Designing a minibinder against an acyl-homoserine-lactone synthase

Our target is the acyl-homoserine-lactone synthase of Rhizobiales bacterium UBA3134.

Target sequence: MIHVVTKANRAIYQEQMEEQFHIRHDIYVKQRKWMDLDRPDGREIDQFDNDDATYLLMLEDNRVIGGSRFVPTIKPHLMSEVFAFLANVRGVQRGHDIVEWTRIFIVPEKRSVFNLKKMYAGVLEYCLNEGFNTITIVMETWWIPRFLELGWDVIPLGEPMMHDNMEIIAVMVNI

Starting binder sequence: MSKKDLEKFFSDDFFKDFKKLMKAFESGDKKEFRKAFRKIFKAGKKLPDFSFSMVYYEFLKRNQ

The two are predicted to dock like this:
């Protein structure tokens, strides 16, 4: 089941919020070797984990098995503050109906076509309910075929670039 | 976008590169994936309304 976690209800999900920070550390620091994100407490948290962030958490028996973070594009966000150089063709997209999607994961033991489709369905439902027409993403180009197979319209915002031994690109997805 | 621009975009050479992209993706070959991706992007950025989905749908149609 997908749970929407905001500032308003975050206290109800405190255990799940801590769990997702530890899972993010395992994935992005330990597995992907993004060492600038390393913290001594074993949690992966950045400047965009703030009151304006919304989390979609996939829960099974109250345990986090997958997650995503969404941040408003009208405020400072990952693409605008860290990766603006990736949007060198179309610019950083900003709007009240435009949301940035980051920190997308499913834990290894729960990765399946079924759970991936549930995550994407939850994201689409969230965007519809909130009135978001566009998602922006900084991601590895390797992920683009997955989005295409799901029927998503992926539009580049700029040129792909090598960054920390990954080829990354800024895109927008129109819903 | 003009009909001539679309015909250039859907050339046989371009779809060869997209086929290579999908084959590299399925086999896990990131080096070949990046090679194909950059060729596709270089050609596609010449179109004012380029999206990866317009290429993907034509690719599926041609491989059916």

Every structure we look at is a computed model of binder and target, and every binding outcome is a prediction drawn from those models, not a measurement.

1. We begin with S51G. The binder's Ser51 sits in the loop before helix 4 and hydrogen-bonds to Asp153 on a target strand. For this candidate, binding to the target probably deteriorates sharply relative to the parent, our best design so far. The model finds no reliable placement for the binder, so we have no new contacts to inspect. Glycine has no hydroxyl to offer the aspartate and makes a loop more flexible, and either could explain the loss.

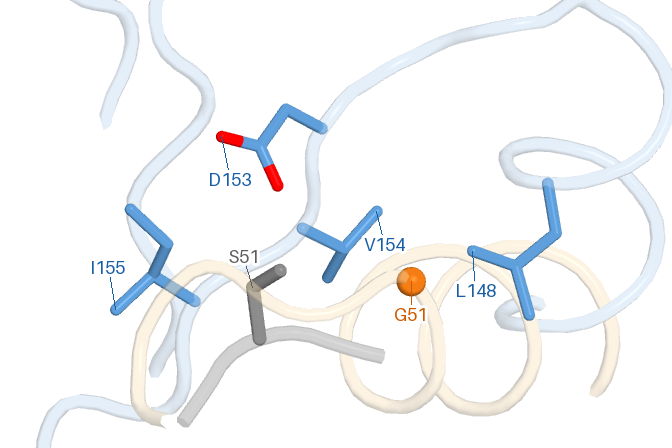
S51G laid onto the parent's pose near target Leu148, Asp153, Val154 and Ile155, with the old side chain in gray, the new in orange and target residues in blue. Dashes in these pictures mark polar contacts in a single prediction; only those that persist from model to model count as bonds in the text.

2. Next comes F50W+Y56N. In the parent, the loop residue Phe50 rests on the target's Pro156, while Tyr56 in helix 4 lies against the target's Leu148 and Glu149. Here the pair is predicted to lower binding greatly. Again, the complex is too uncertain to read. Tryptophan may be too bulky for the loop, or asparagine too small and polar to cover a leucine, but we cannot separate the two effects.

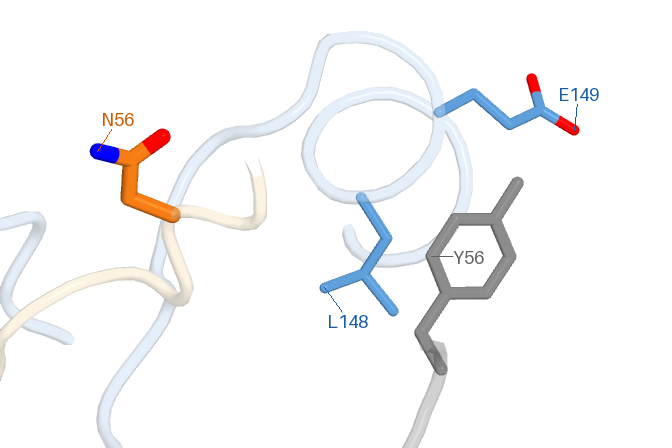
Y56N superimposed on the parent's pose, beside target Leu148 and Glu149.

3. With S51V we return to the serine that hydrogen-bonds to the target's Asp153. Predicted binding after this mutation is far worse than the parent's, and no dependable pose emerges. Valine is branched and nonpolar, quite unlike glycine, yet it also lacks a hydroxyl. That suggests the hydrogen bond matters, although crowding could contribute too.

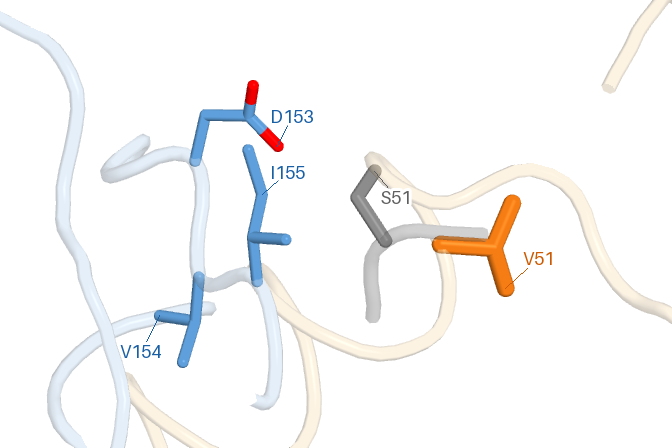
S51V placed on the parent's pose, with target Asp153, Val154 and Ile155.

4. Now consider K30H+S51Y. Lys30, in the binder's helix 3, forms a salt bridge with the target's Glu140 and leans on its Trp142; Ser51 is the partner of the target's Asp153. For this candidate, binding probably deteriorates a great deal. The model cannot settle on a docking arrangement. Tyrosine does have a hydroxyl, but at the end of a large ring, far from where serine holds it. The change at 51 could be enough, though the histidine may share the blame.

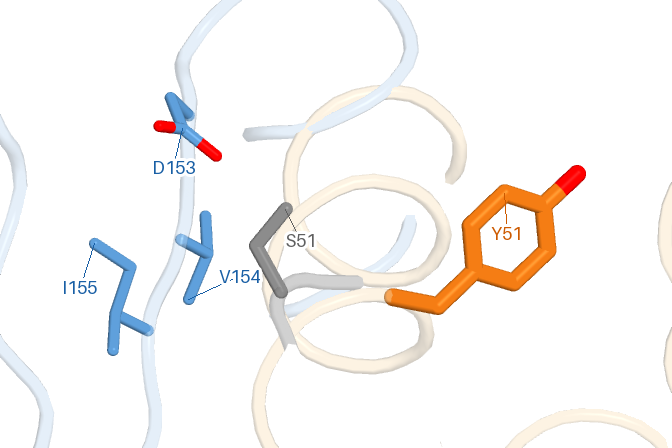
S51Y overlaid on the parent's pose, next to target Asp153, Val154 and Ile155.

5. K30S changes only the lysine that reaches the target's Glu140 and Trp142. Here the mutation lowers predicted binding steeply. Ser30 makes no salt bridge and only grazes the tryptophan. Lysine supplies both a charge and a long hydrocarbon stem that can lie against an aromatic ring. Serine gives up both, so this candidate alone cannot tell us which matters more.

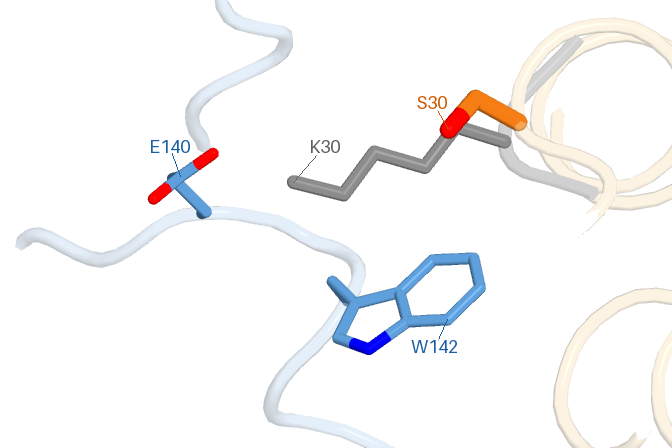
K30S with target Glu140 and Trp142.

6. Further along helix 3, R38Y replaces an arginine that forms a salt bridge with the target's Glu167. Binding after R38Y is expected to be about on par with the parent's, and we keep the parent. Tyr38 makes no lasting contact with the target, while the binder's Phe50 picks up a backbone hydrogen bond to the target's Arg90. The salt bridge seems dispensable, perhaps because water competes well for exposed charges, though the new bond could be offsetting a loss.

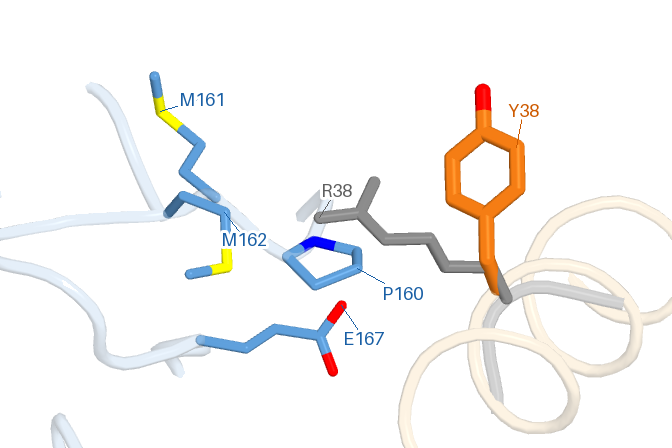
R38Y with target Pro160, Met161, Met162 and Glu167.

7. F41K+F52W alters two of the binder's phenylalanines. Phe41, in helix 3, covers the target's Pro156, Glu159 and Pro160. Phe52, in helix 4, nestles among the target's Ile144, Leu148, Val154, Pro156 and Ile169, and shares a backbone hydrogen bond with Val154. For this candidate, binding probably deteriorates severely, and the model offers no trustworthy pose. Lysine brings a charge to a largely nonpolar patch, and tryptophan may overfill the space that holds Phe52. Either could be responsible.

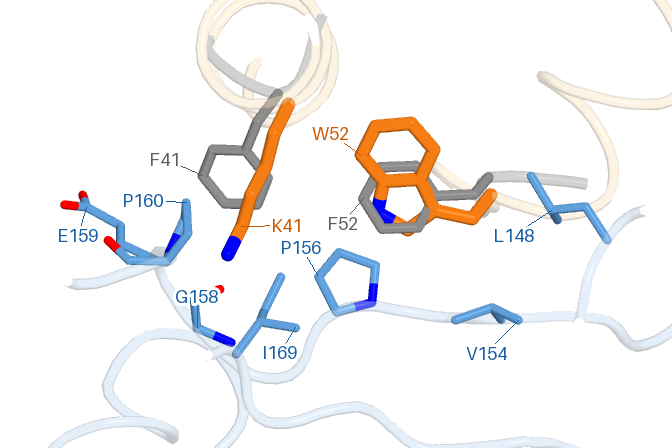
F41K+F52W laid onto the parent's pose among target Leu148, Val154, Pro156, Gly158, Glu159, Pro160 and Ile169.

8. In D29T+S51W, we change the binder's Asp29, a loop residue that just brushes the target's Trp142, along with Ser51 and its bond to the target's Asp153. Here the mutations are predicted to lower binding drastically. The binder's position is left unresolved. We cannot isolate the threonine's effect, but the result fits the other substitutions at 51, where a small hydrogen-bonding side chain appears to be needed.

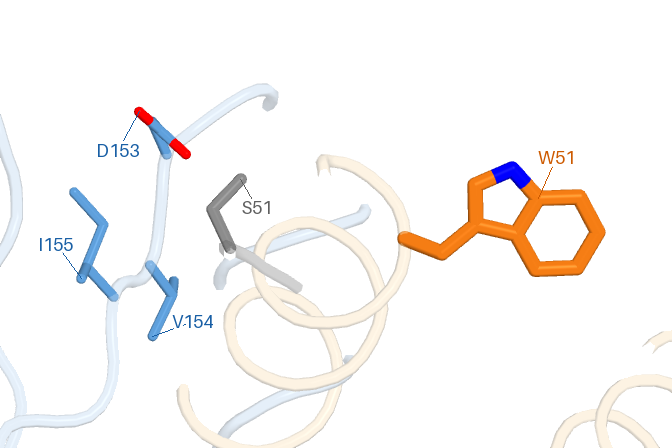
S51W set on the parent's pose, near target Asp153, Val154 and Ile155.

9. We move to helix 2 with F25Y. The binder's Phe25 lies against Trp142, Pro145 and Arg146 on a target helix. Predicted binding after F25Y is better than the parent's, so this candidate becomes the new parent. Tyr25 keeps all of that packing and adds a hydrogen bond to Arg146. The gain plausibly comes from preserving the ring while placing a hydroxyl within reach of a polar neighbor.

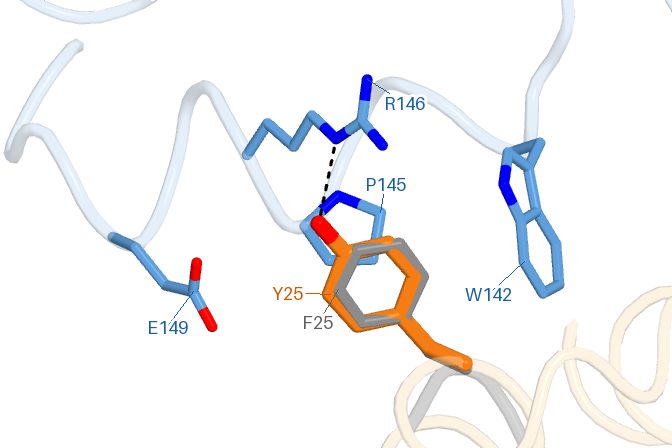
F25Y with target Trp142, Pro145, Arg146 and Glu149.

10. F41I+K45L changes two positions a turn apart in helix 3. In the parent, Phe41 contacts the target's Pro156, Gly158, Glu159 and Pro160, and Lys45 forms a salt bridge with that Glu159. For this candidate, binding probably improves, and we carry both mutations forward alongside F25Y. Ile41 stays on the two prolines and now reaches the target's Ile169. Leu45 gives up the salt bridge and settles against the target's Val89, Pro156, Gly158 and Glu159. The binder's Leu47 also gains a backbone hydrogen bond to the target's Arg90. Aliphatic side chains seem to fit this surface well together, though we cannot credit either mutation alone.

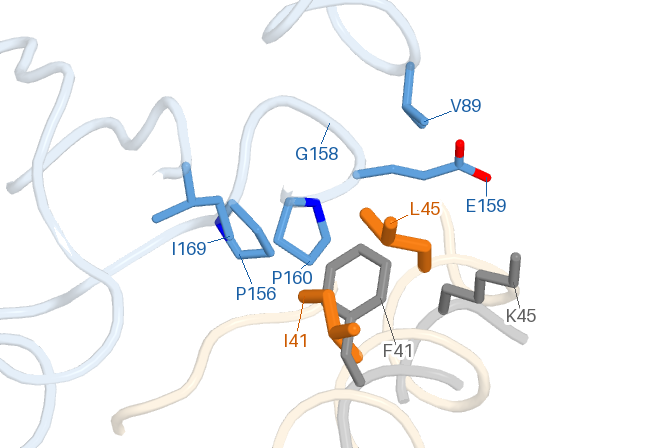
F41I+K45L with target Val89, Pro156, Gly158, Glu159, Pro160 and Ile169.

11. Next is E7K+M22F. The binder's Glu7, in helix 1, has no persistent contact with the target, and Met22, in helix 2, touches the target's Pro145. Here the pair keeps predicted binding roughly steady, so the parent stays. Lys7 likewise stays off the target, Phe22 meets the same proline, and the binder's Ser51 gains a contact with the target's Ile155. A ring at 22 apparently does much the same job as methionine.

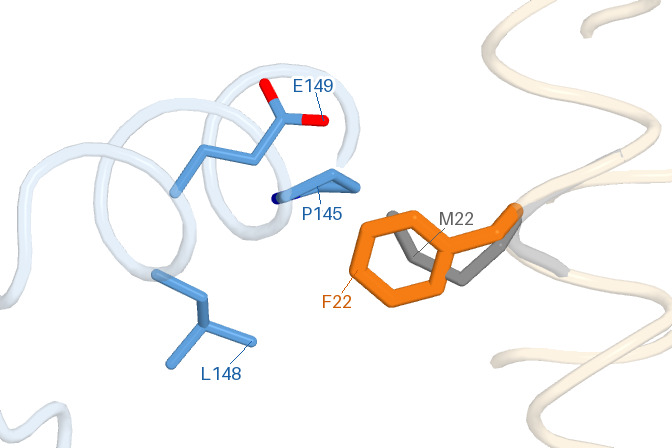
M22F with target Pro145, Leu148 and Glu149.

12. K30E reverses the charge of the lysine that pairs with the target's Glu140 and lies on its Trp142. Computed binding after K30E is about level with the parent's, and the mutation is not carried forward. Glu30 loses the salt bridge but still rests on the tryptophan; elsewhere, the binder's Tyr56 loses contact with the target's Glu149. Compare serine, which gave up the bridge and most of the packing. Although the parents differ, we can infer that reaching Trp142 matters more than a positive charge.

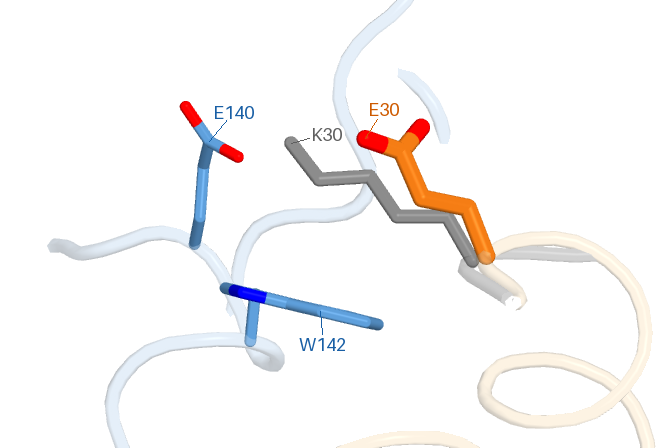
K30E with target Glu140 and Trp142.

13. Now take L45Q+P48M. The binder's Leu45 sits against the target's Val89, Pro156, Gly158 and Glu159, and Pro48, in the following loop, makes a backbone hydrogen bond to the target's Arg90. For this candidate, binding probably deteriorates markedly. No convincing pose is found. Glutamine makes a hydrophobic contact more polar, and methionine removes proline's restraint on the backbone; either or both may be costly.

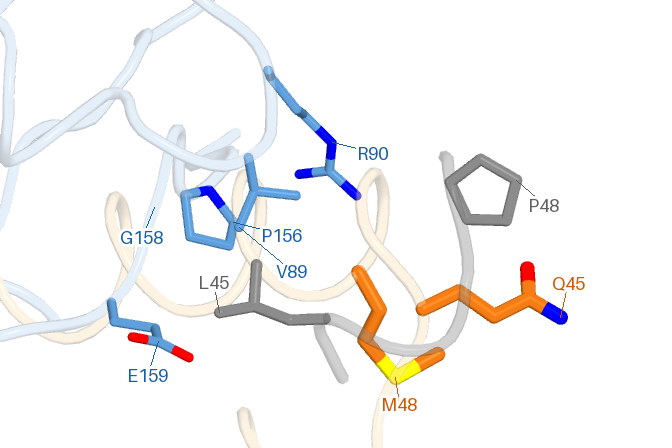
L45Q+P48M superimposed on the parent's pose, with target Val89, Arg90, Pro156, Gly158 and Glu159.

14. L45M+F50A changes that same leucine together with the binder's Phe50, which in this parent lies on the target's Pro156 and makes a backbone hydrogen bond to its Arg90. Here the mutations lower predicted binding substantially. Met45 retains the contacts with Val89, Pro156 and Gly158 but not Glu159. Ala50 only skims the target's Arg90, Ile155 and Pro156, and the binder's Ser53 loses its hydrogen bond and packing with the target's Asp153. Removing the ring may unsettle the whole loop, although the methionine could also contribute.

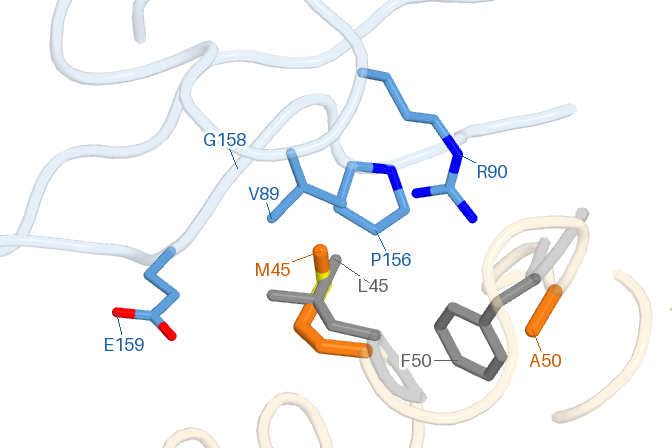
L45M+F50A with target Val89, Arg90, Pro156, Gly158 and Glu159.

15. R38N revisits the arginine that pairs with the target's Glu167. Binding after R38N is predicted to be about the same as the parent's, which we retain. Asn38 replaces the salt bridge with a hydrogen bond to the same glutamate. Since tyrosine was tolerated with no steady contact at all, this position probably contributes little.

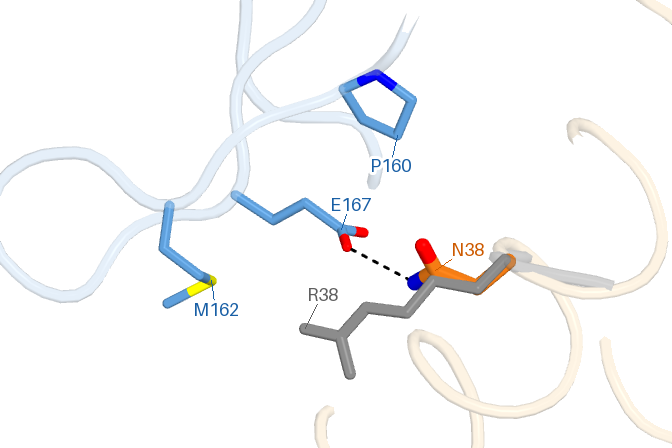
R38N with target Pro160, Met162 and Glu167.

16. P48L replaces the loop proline whose backbone hydrogen-bonds to the target's Arg90. For this candidate, binding probably deteriorates sharply, and the parent stands. Leu48 keeps the hydrogen bond, so the contacts do not explain the drop. Proline may help hold the loop in shape, an idea that also fits the candidate with methionine here.

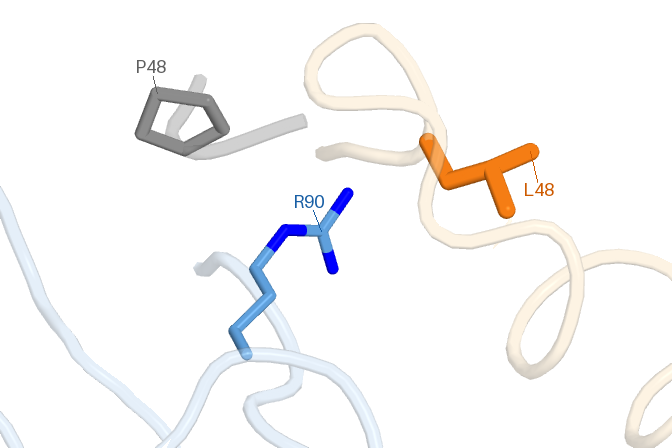
P48L beside target Arg90, with the parent laid onto the new pose.

The best design overall is candidate 10, carrying F25Y+F41I+K45L. It is predicted to bind far better than the starting design, and its interface is modelled with confidence.

Final binder sequence: MSKKDLEKFFSDDFFKDFKKLMKAYESGDKKEFRKAFRKIIKAGLKLPDFSFSMVYYEFLKRNQ

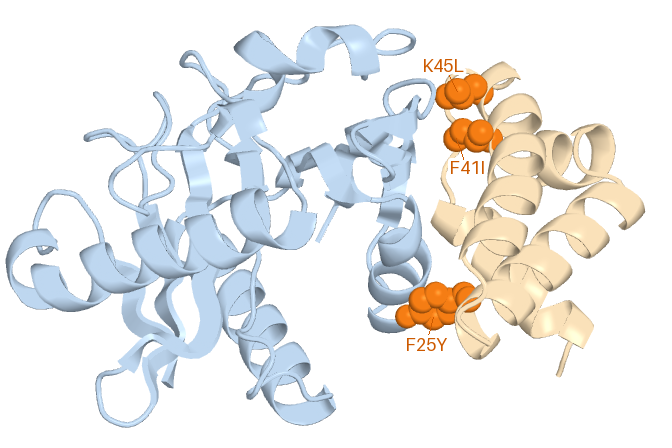
The whole final complex, with the target in pale blue, the binder in pale orange and the side chains that differ from the start as orange spheres.

So what does this target want from a binder? The predictions favor nonpolar coverage, supported by well-placed hydrogen bonds. On the target helix bearing Trp142, Pro145 and Arg146, they favor tyrosine at binder position 25, and a side chain at 30 long enough to lie on the tryptophan, with either charge tolerated. Around the target's Val89, Pro156, Pro160 and Ile169, they favor isoleucine at 41 together with leucine at 45. The binder's Phe33, Phe37, Phe52 and Tyr56 supply further aromatic packing, though none was changed on its own.

In the binder's loop facing the target's Arg90, Asp153 and Pro156, the predictions favor keeping Pro48, Ser51 and, less certainly, Phe50. Salt bridges from positions 30, 38 and 45 appear replaceable. The changes to avoid are shortening 30 to serine, replacing the proline at 48, and putting glycine, valine or a large ring in place of the serine at 51.